# Mutating a minibinder against a RelE/ParE family toxin

The target was a type II toxin-antitoxin system RelE/ParE family toxin from *Frigoriflavimonas asaccharolytica*.

Target sequence: MVGKITFTSRFIQQLDYLQQALYQEKYFSSIENVDVYIDKIYDYIEENIEKPTVRKNNQAKFKKHGKKYLKYKANQRTTWYIFFDDKDGKFLVNYIINNHSHTFSELL

Starting binder sequence: MFFTDDPDLREMAREASERIGELELVFPLDLIRRYRRAGRSVHELIQEQYRKAKAELAAKEAQ

This is the structural model for those sequences.
Amino acid sequence: MVGKITFTSRFIQQLDYLQQALYQEKYFSSIENVDVYIDKIYDYIEENIEKPTVRKNNQAKFKKHGKKYLKYKANQRTTWYIFFDDKDGKFLVNYIINNHSHTFSELL
Amino acid sequence: MFFTDDPDLREMAREASERIGELELVFPLDLIRRYRRAGRSVHELIQEQYRKAKAELAAKEAQ
């Protein structure tokens, strides 16, 4: 990862907000489990963003967030869509949303 | 507005900023992981970089 994968301030803020929400809602038995959940999102991006199976973003309502996206199924109920752009092996990760209908509009 | 020397990353950050109408700073994955491993706030990372960006822009405008 010689500095080829980068993140916008908006993306980092979104994950910080998610982390705080998960602490407050006590979905996990410990703070360490919340940190692991967030770290796994970053790990997934690192492991998968260079793969040829990344998807082209054809949805007009999300087009402002990047031309491509990753799909990360975090558990049986939650799938994350992670939007990014790339050029010459360099990546800028812009935005993240999940598959729950009411949260899509709140993340825009 | 962007504080990376890589022209491709600068262009992508400029386009992202234009699409949403807000300044987007760019943060490498290894820097984010260093802050998280140290138990440091990612919010502090963002604020530190915004302060640096503003200072550098002000210095250039004073030239």
């Amino acid at each position: 990862m010689v500095g080829k994968i980068t993140f916008t301030s908006r993306f980092i803020q979104q994950l910080d907000y998610l982390q705080q929400a998960l602490y407050q809602e006590k979905y996990f038995s410990s703070i360490e489990n919340v940190d692991v959940y967030i770290d796994k999102i970053y790990d997934y991006i690192e492991e998968n963003i260079e793969k040829p199976t990344v998807r082209k973003n054809n949805q007009a309502k999300f087009k402002k967030h990047g031309k491509k996206y990753l799909k990360y199924k975090a558990n049986q109920r939650t799938t994350w869509y992670i939007f990014f752009d790339d050029k010459d092996g360099k990546f800028l990760v812009n935005y993240i949303i999940n598959n729950h209908s009411h949260t899509f509009s709140e993340l825009l | 507005m962007f504080f990376t020397d890589d022209p491709d990353l600068r262009e992508m950050a400029r386009e992202a900023s234009e699409r949403i109408g807000e300044l987007e700073l760019v943060f490498p994955l290894d820097l984010i992981r260093r802050y998280r491993r140290a138990g440091r706030s990612v919010h502090e990372l963002i604020q530190e970089q915004y302060r640096k960006a503003k200072a550098e822009l002000a210095a250039k405008e004073a030239q």

All structures and binding effects were predicted by computation, and none was measured.

1. Carrying D8T, E11I and P28L, the binder was predicted to bind far worse than the starting design, which remained the baseline. Binder Asp8, in helix 1, had formed salt bridges with target Lys87 and Lys90, which neutral threonine could not replace. The binder's Glu11 and Pro28 had made little or no contact. The variant could not be placed reliably on the target, so the cause was uncertain.

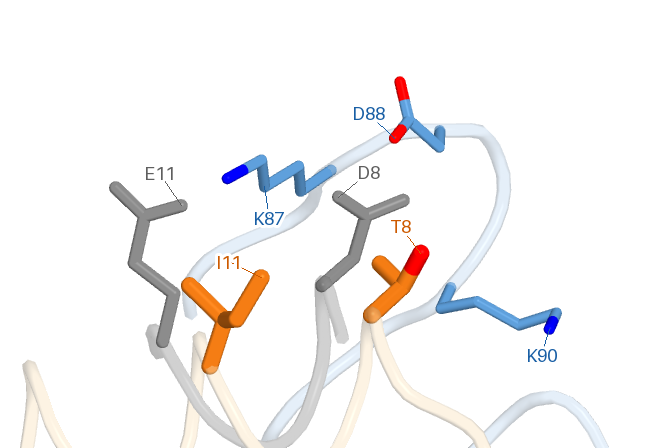
D8T and E11I near target Lys87, Asp88 and Lys90, with old side chains gray, new ones orange and target residues blue. The close-ups each come from a single predicted structure, whose polar contacts are dashed; the discussion ignores those that don't recur across predictions.

2. With L25V and E56R, the binder was expected to bind about as tightly, and the baseline stood. Valine kept the loop's backbone-to-backbone hydrogen bond with target Ser9, though another bond to that serine disappeared. Binder position 56 stayed out of the interface with either charge.

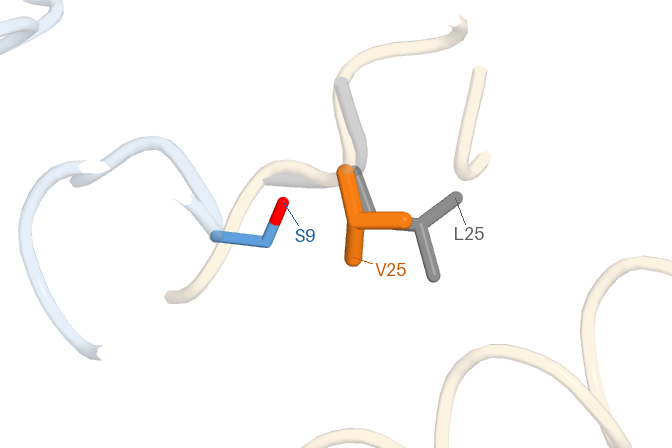
L25V beside target Ser9.

3. In the P28T and R33H variant, the modelled interaction was roughly preserved, and neither mutation was kept. Histidine in helix 2 gave up arginine's salt bridges to target Asp43 and Glu46, suggesting that they were dispensable here. Threonine, like proline, only grazed target Ile5 and Thr6.

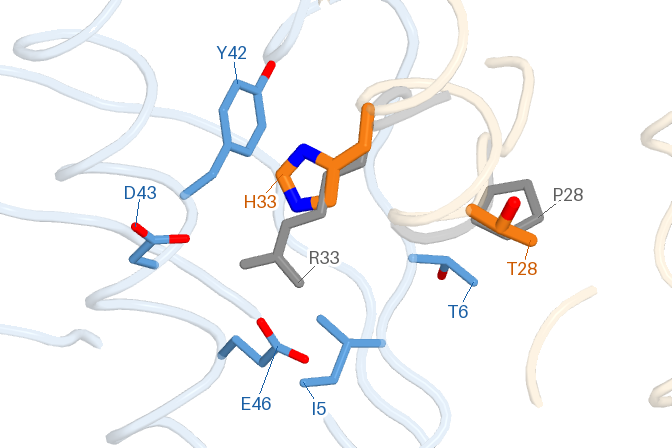
R33H and P28T with target Ile5, Thr6, Tyr42, Asp43 and Glu46.

4. M12F with R36A, compared with the baseline, was predicted to reduce affinity and was discarded. Alanine removed arginine's salt bridge to target Asp39, hydrogen bonds to Gln19 and the Asp35 backbone, and packing against Ile38 and Tyr42. Phenylalanine added contact with target Phe91, but the salt bridge to target Lys87 passed from binder Asp8 to Glu15. Either mutation could have been responsible.

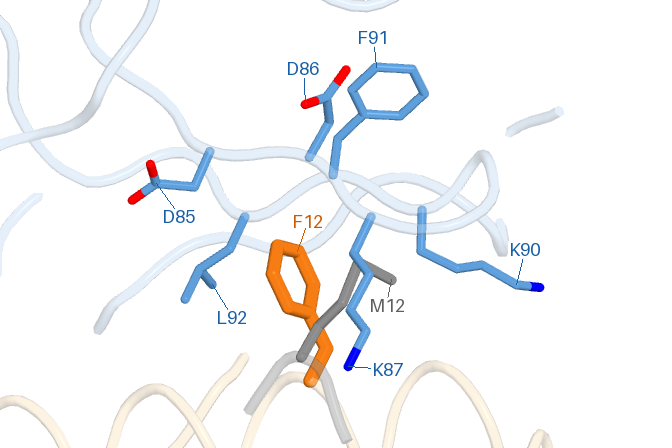
M12F among target Asp85, Lys87, Lys90, Phe91 and Leu92, with the old binder overlaid on the new pose.

5. Introducing V26P and Y50E raised predicted binding, and both entered the baseline. Glutamate in helix 3 formed a hydrogen bond to target Ser9, where tyrosine had made no lasting contact. Proline still lay against target Thr6 but left Leu92, and binder Glu24 and Leu25 gave up some hydrogen bonds to target Ser9. The new bond, a stiffer loop or both may have outweighed these losses.

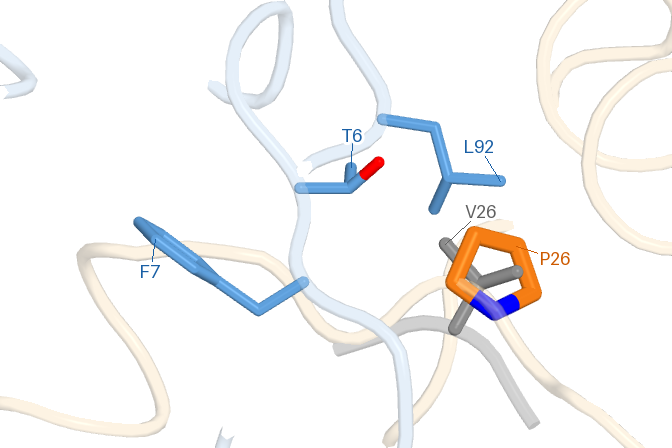
V26P near target Thr6, Phe7 and Leu92.

6. The M12W and E24N variant was predicted to bind the target worse and was dropped. Tryptophan reached target Phe91, while binder Asp8 lost its salt bridge to target Lys87. The same had happened with phenylalanine, suggesting that a bulky ring here unsettled helix 1. Asparagine also lacked glutamate's hydrogen bond to the target Ser9 backbone.

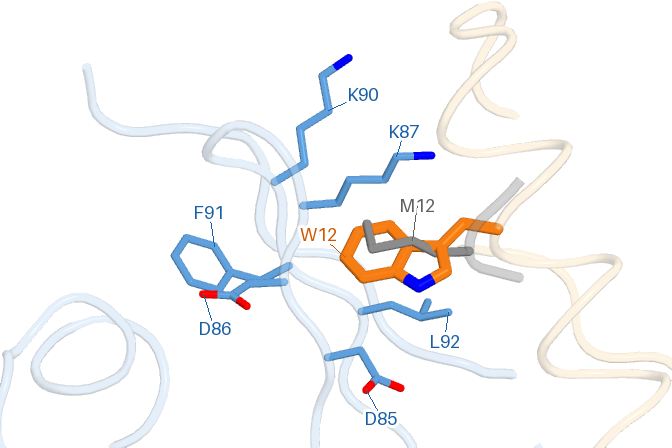
M12W among target Asp85, Lys87, Lys90, Phe91 and Leu92.

7. Carrying L9R, R19Y and E24Y, the binder was computed to bind far worse than the baseline, which was retained. All three positions lost steady contact. Binder Leu9 had rested against target Thr6 and Lys90, binder Arg19 had paired with target Asp85, and binder Glu24 had hydrogen-bonded to the target backbone at Ser9 and Arg10. Their separate costs could not be distinguished.

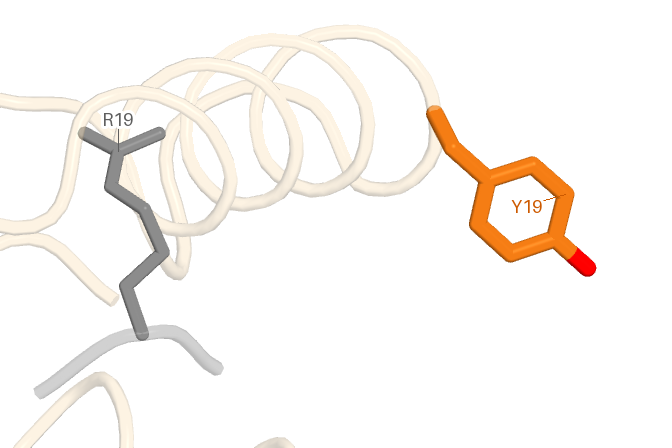
R19Y, with the old binder overlaid on the new pose and no target residue near enough to draw.

8. With F3V, I20T and I46V, the binder was expected to bind more tightly, and it became the baseline. Binder Val46 covered target Ser9 and Ile12 just as isoleucine had. Binder position 3 remained outside the interface and position 20 at its fringe, so the contacts did not explain the gain.

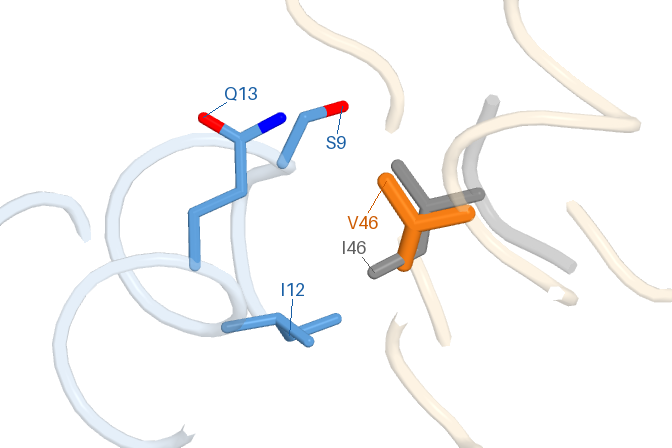
I46V near target Ser9, Ile12 and Gln13.

9. In the E24Y and R33N variant, the predicted interaction was weakened, and the baseline stood. Tyrosine lay against target Thr8 and Arg10 without the backbone hydrogen bonds that glutamate had made. Asparagine, short and neutral, lost arginine's salt bridges to target Asp43 and Glu46 and offered no steady contact in return.

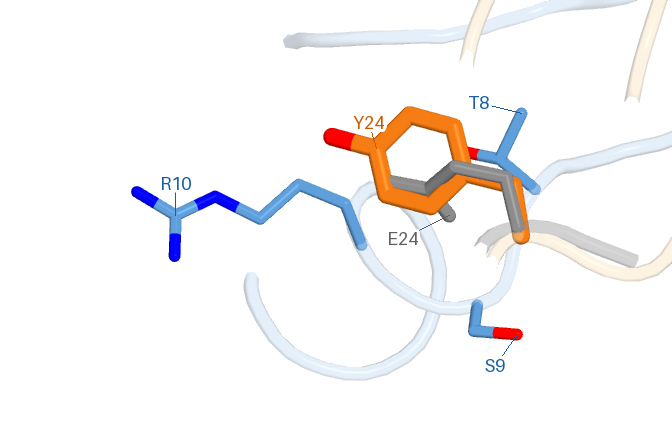
E24Y beside target Thr8, Ser9 and Arg10.

10. L25V with R33Q, compared with the baseline, was predicted to reduce affinity and was rejected. Binder position 25 remained peripheral, while glutamine only brushed target Asp43 and Glu46. Since L25V had been tolerated in step 2, suspicion fell on R33Q. Lost salt bridges were an incomplete explanation, however, because step 3 had shed them without evident cost.

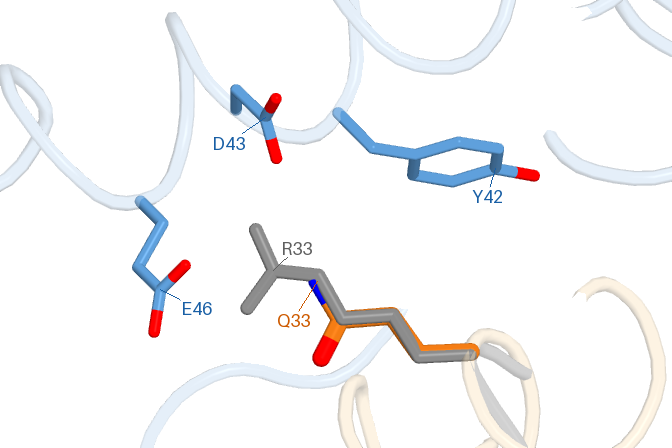
R33Q near target Tyr42, Asp43 and Glu46.

11. Introducing R33M and H43L raised computed binding, and both were carried forward. Methionine exchanged arginine's salt bridges for packing against target Asp39 and Tyr42. Leucine in helix 3 kept histidine's contact with target Asp16 and added Gln13. Both nonpolar side chains could plausibly cover the carbon-rich parts of these polar residues, but this step did not separate their effects.

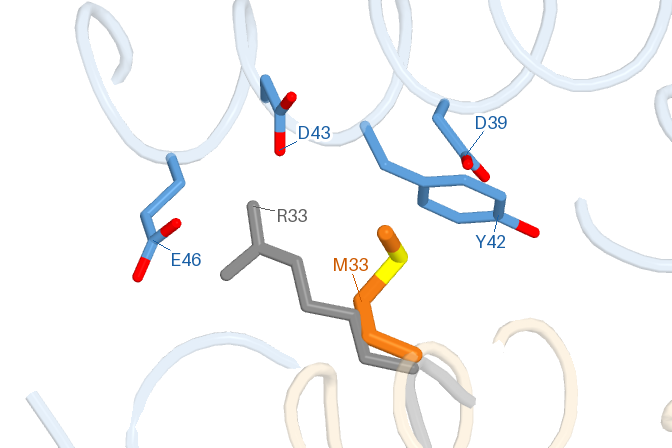
R33M near target Asp39, Tyr42, Asp43 and Glu46.

12. The D8Y, P26Y and R36S variant was predicted to bind the target far worse and was discarded. It lacked the charges that had paired binder Asp8 with target Lys87 and Lys90, and binder Arg36 with target Asp39, as well as the proline against target Thr6. No dependable model of the complex emerged to show which mattered most.

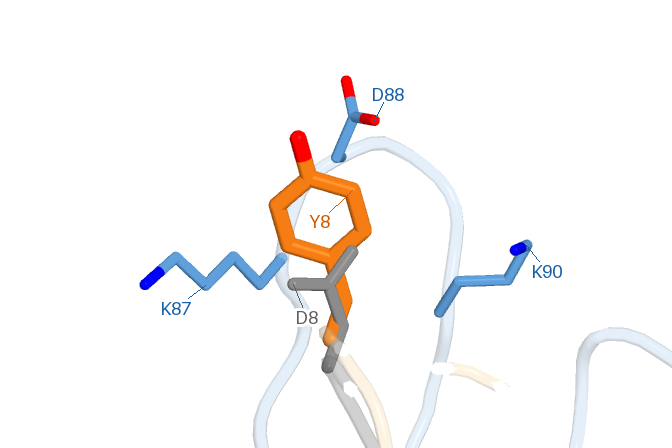
D8Y with target Lys87, Asp88 and Lys90.

13. Carrying E22Q and F27M, the binder was predicted to bind far worse than the baseline, and neither loop mutation was kept. Glutamine lost glutamate's salt bridge to target Arg10. Methionine retained the backbone hydrogen bond to target Phe7 and contact with Ile12, but not Ser9. The charge, the flat aromatic ring or both therefore appeared important.

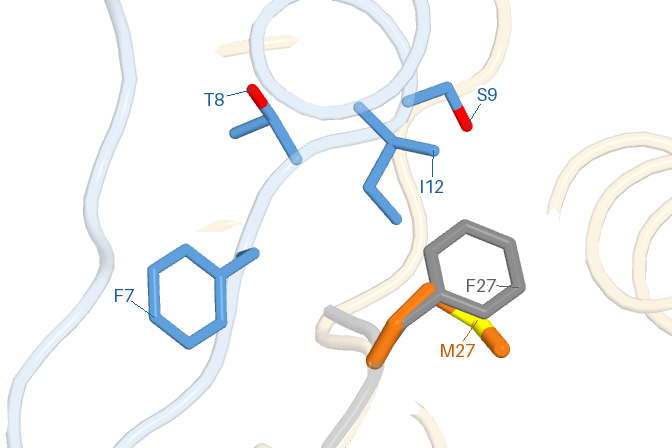
F27M beside target Phe7, Thr8, Ser9 and Ile12.

14. With L9F, E24L and K60R, the binder was expected to bind about as tightly, leaving the baseline unchanged. Phenylalanine kept the contacts of binder Leu9 and added target Lys4. Binder Leu24 lay against target Thr8 and Arg10 without glutamate's hydrogen bonds, which were perhaps dispensable or offset by the added packing. Binder position 60 stayed clear of the target.

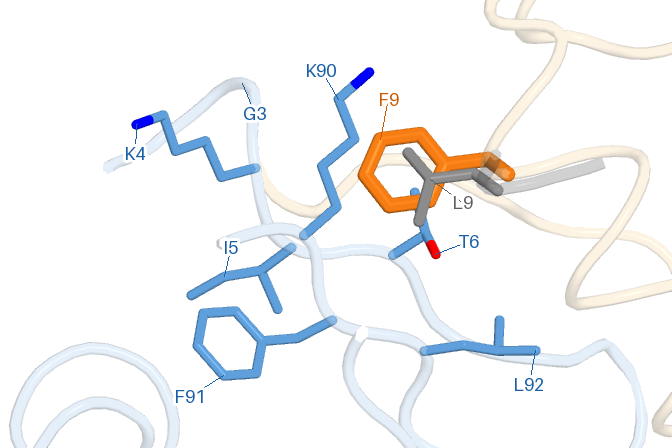
L9F near target Lys4, Thr6, Lys90 and Phe91.

15. In the P28V and V42F variant, the modelled interaction was weakened, and both mutations were dropped. Binder position 28 still only skimmed the target. Phenylalanine in helix 3 touched target Ile12, as valine had, and found no new partner. Crowding was possible, but the contacts showed no clear cause.

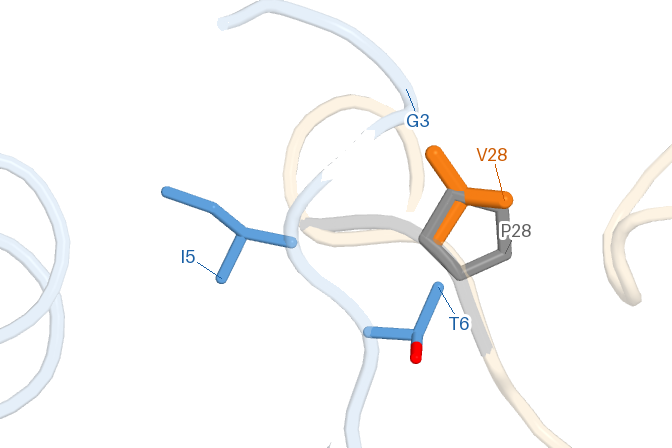
P28V near target Gly3, Ile5 and Thr6.

16. F27V with L29D, compared with the baseline, was predicted to reduce affinity sharply and was rejected. The backbone hydrogen bonds to target Phe7 and Ile5 survived, but valine lost contact with target Ser9. Aspartate lost target Tyr42 and placed a negative charge against nonpolar Ile5 and Phe7, close to acidic Glu46. Poorer packing and repulsion were both plausible causes.

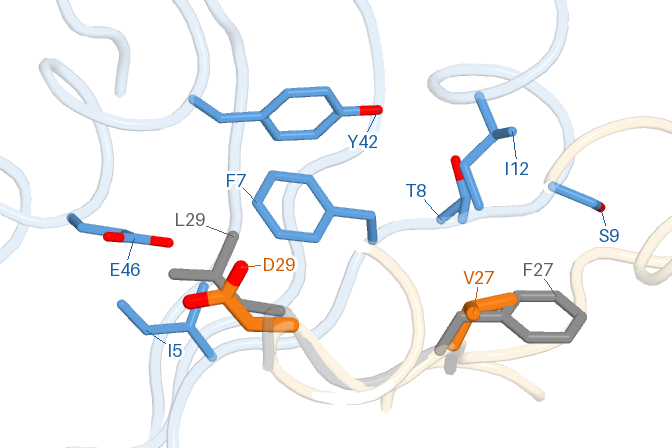
L29D and F27V among target Ile5, Phe7, Ser9, Ile12, Tyr42 and Glu46.

17. Introducing M33R and K54R left predicted binding essentially intact, and the baseline stood. Binder Arg33 traded methionine's packing for its former salt bridges to target Asp43 and Glu46, while binder position 54 stayed outside the interface. This near equivalence suggested, without proving, that H43L had supplied much of the gain in step 11.

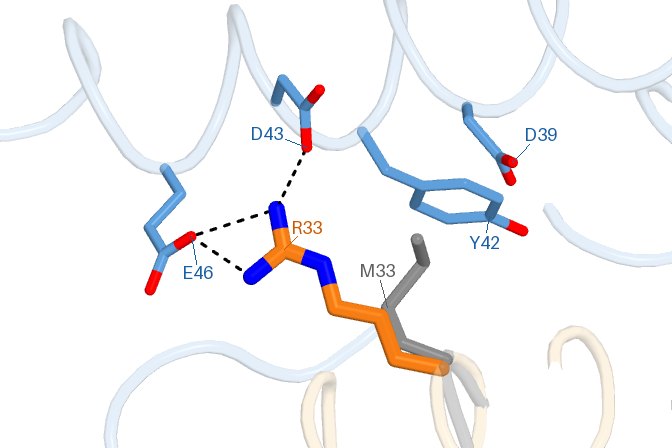
M33R near target Asp39, Tyr42, Asp43 and Glu46.

The best design was the baseline from step 11, carrying F3V, I20T, V26P, R33M, H43L, I46V and Y50E. It was predicted to bind far better than the starting design.

Final binder sequence: MFVTDDPDLREMAREASERTGELELPFPLDLIMRYRRAGRSVLELVQEQERKAKAELAAKEAQ

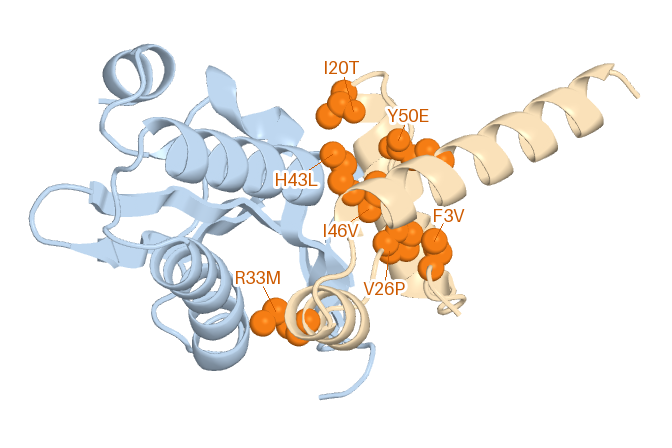
The final complex, with the target pale blue, the binder pale orange and the mutated side chains as orange spheres.

The predictions favored a binder whose backbone paired with the target strand at Ile5 and Phe7, while binder Phe27, Leu29 and Ile32 covered the nonpolar surface of target Phe7, Ile12 and Tyr42. Complementary charges surrounded this core: binder Asp6 and Asp8 faced target lysines, and binder Arg19, Glu22 and Arg36 met target Asp85, Arg10 and Asp39, respectively. Predicted gains accompanied binder Pro26 in the loop and, on helix 3, aliphatic Leu43 and Val46 and hydrogen-bonding Glu50. Binder position 33 accepted either methionine or arginine.

The predictions disfavored variants with aromatic rings at binder positions 12 or 42, amides at 33, tyrosine at 24, an acid at 29, no ring at 27, or no charge at 8, 19, 22 or 36. Because every mutation was made alongside others, each preference remained an inference.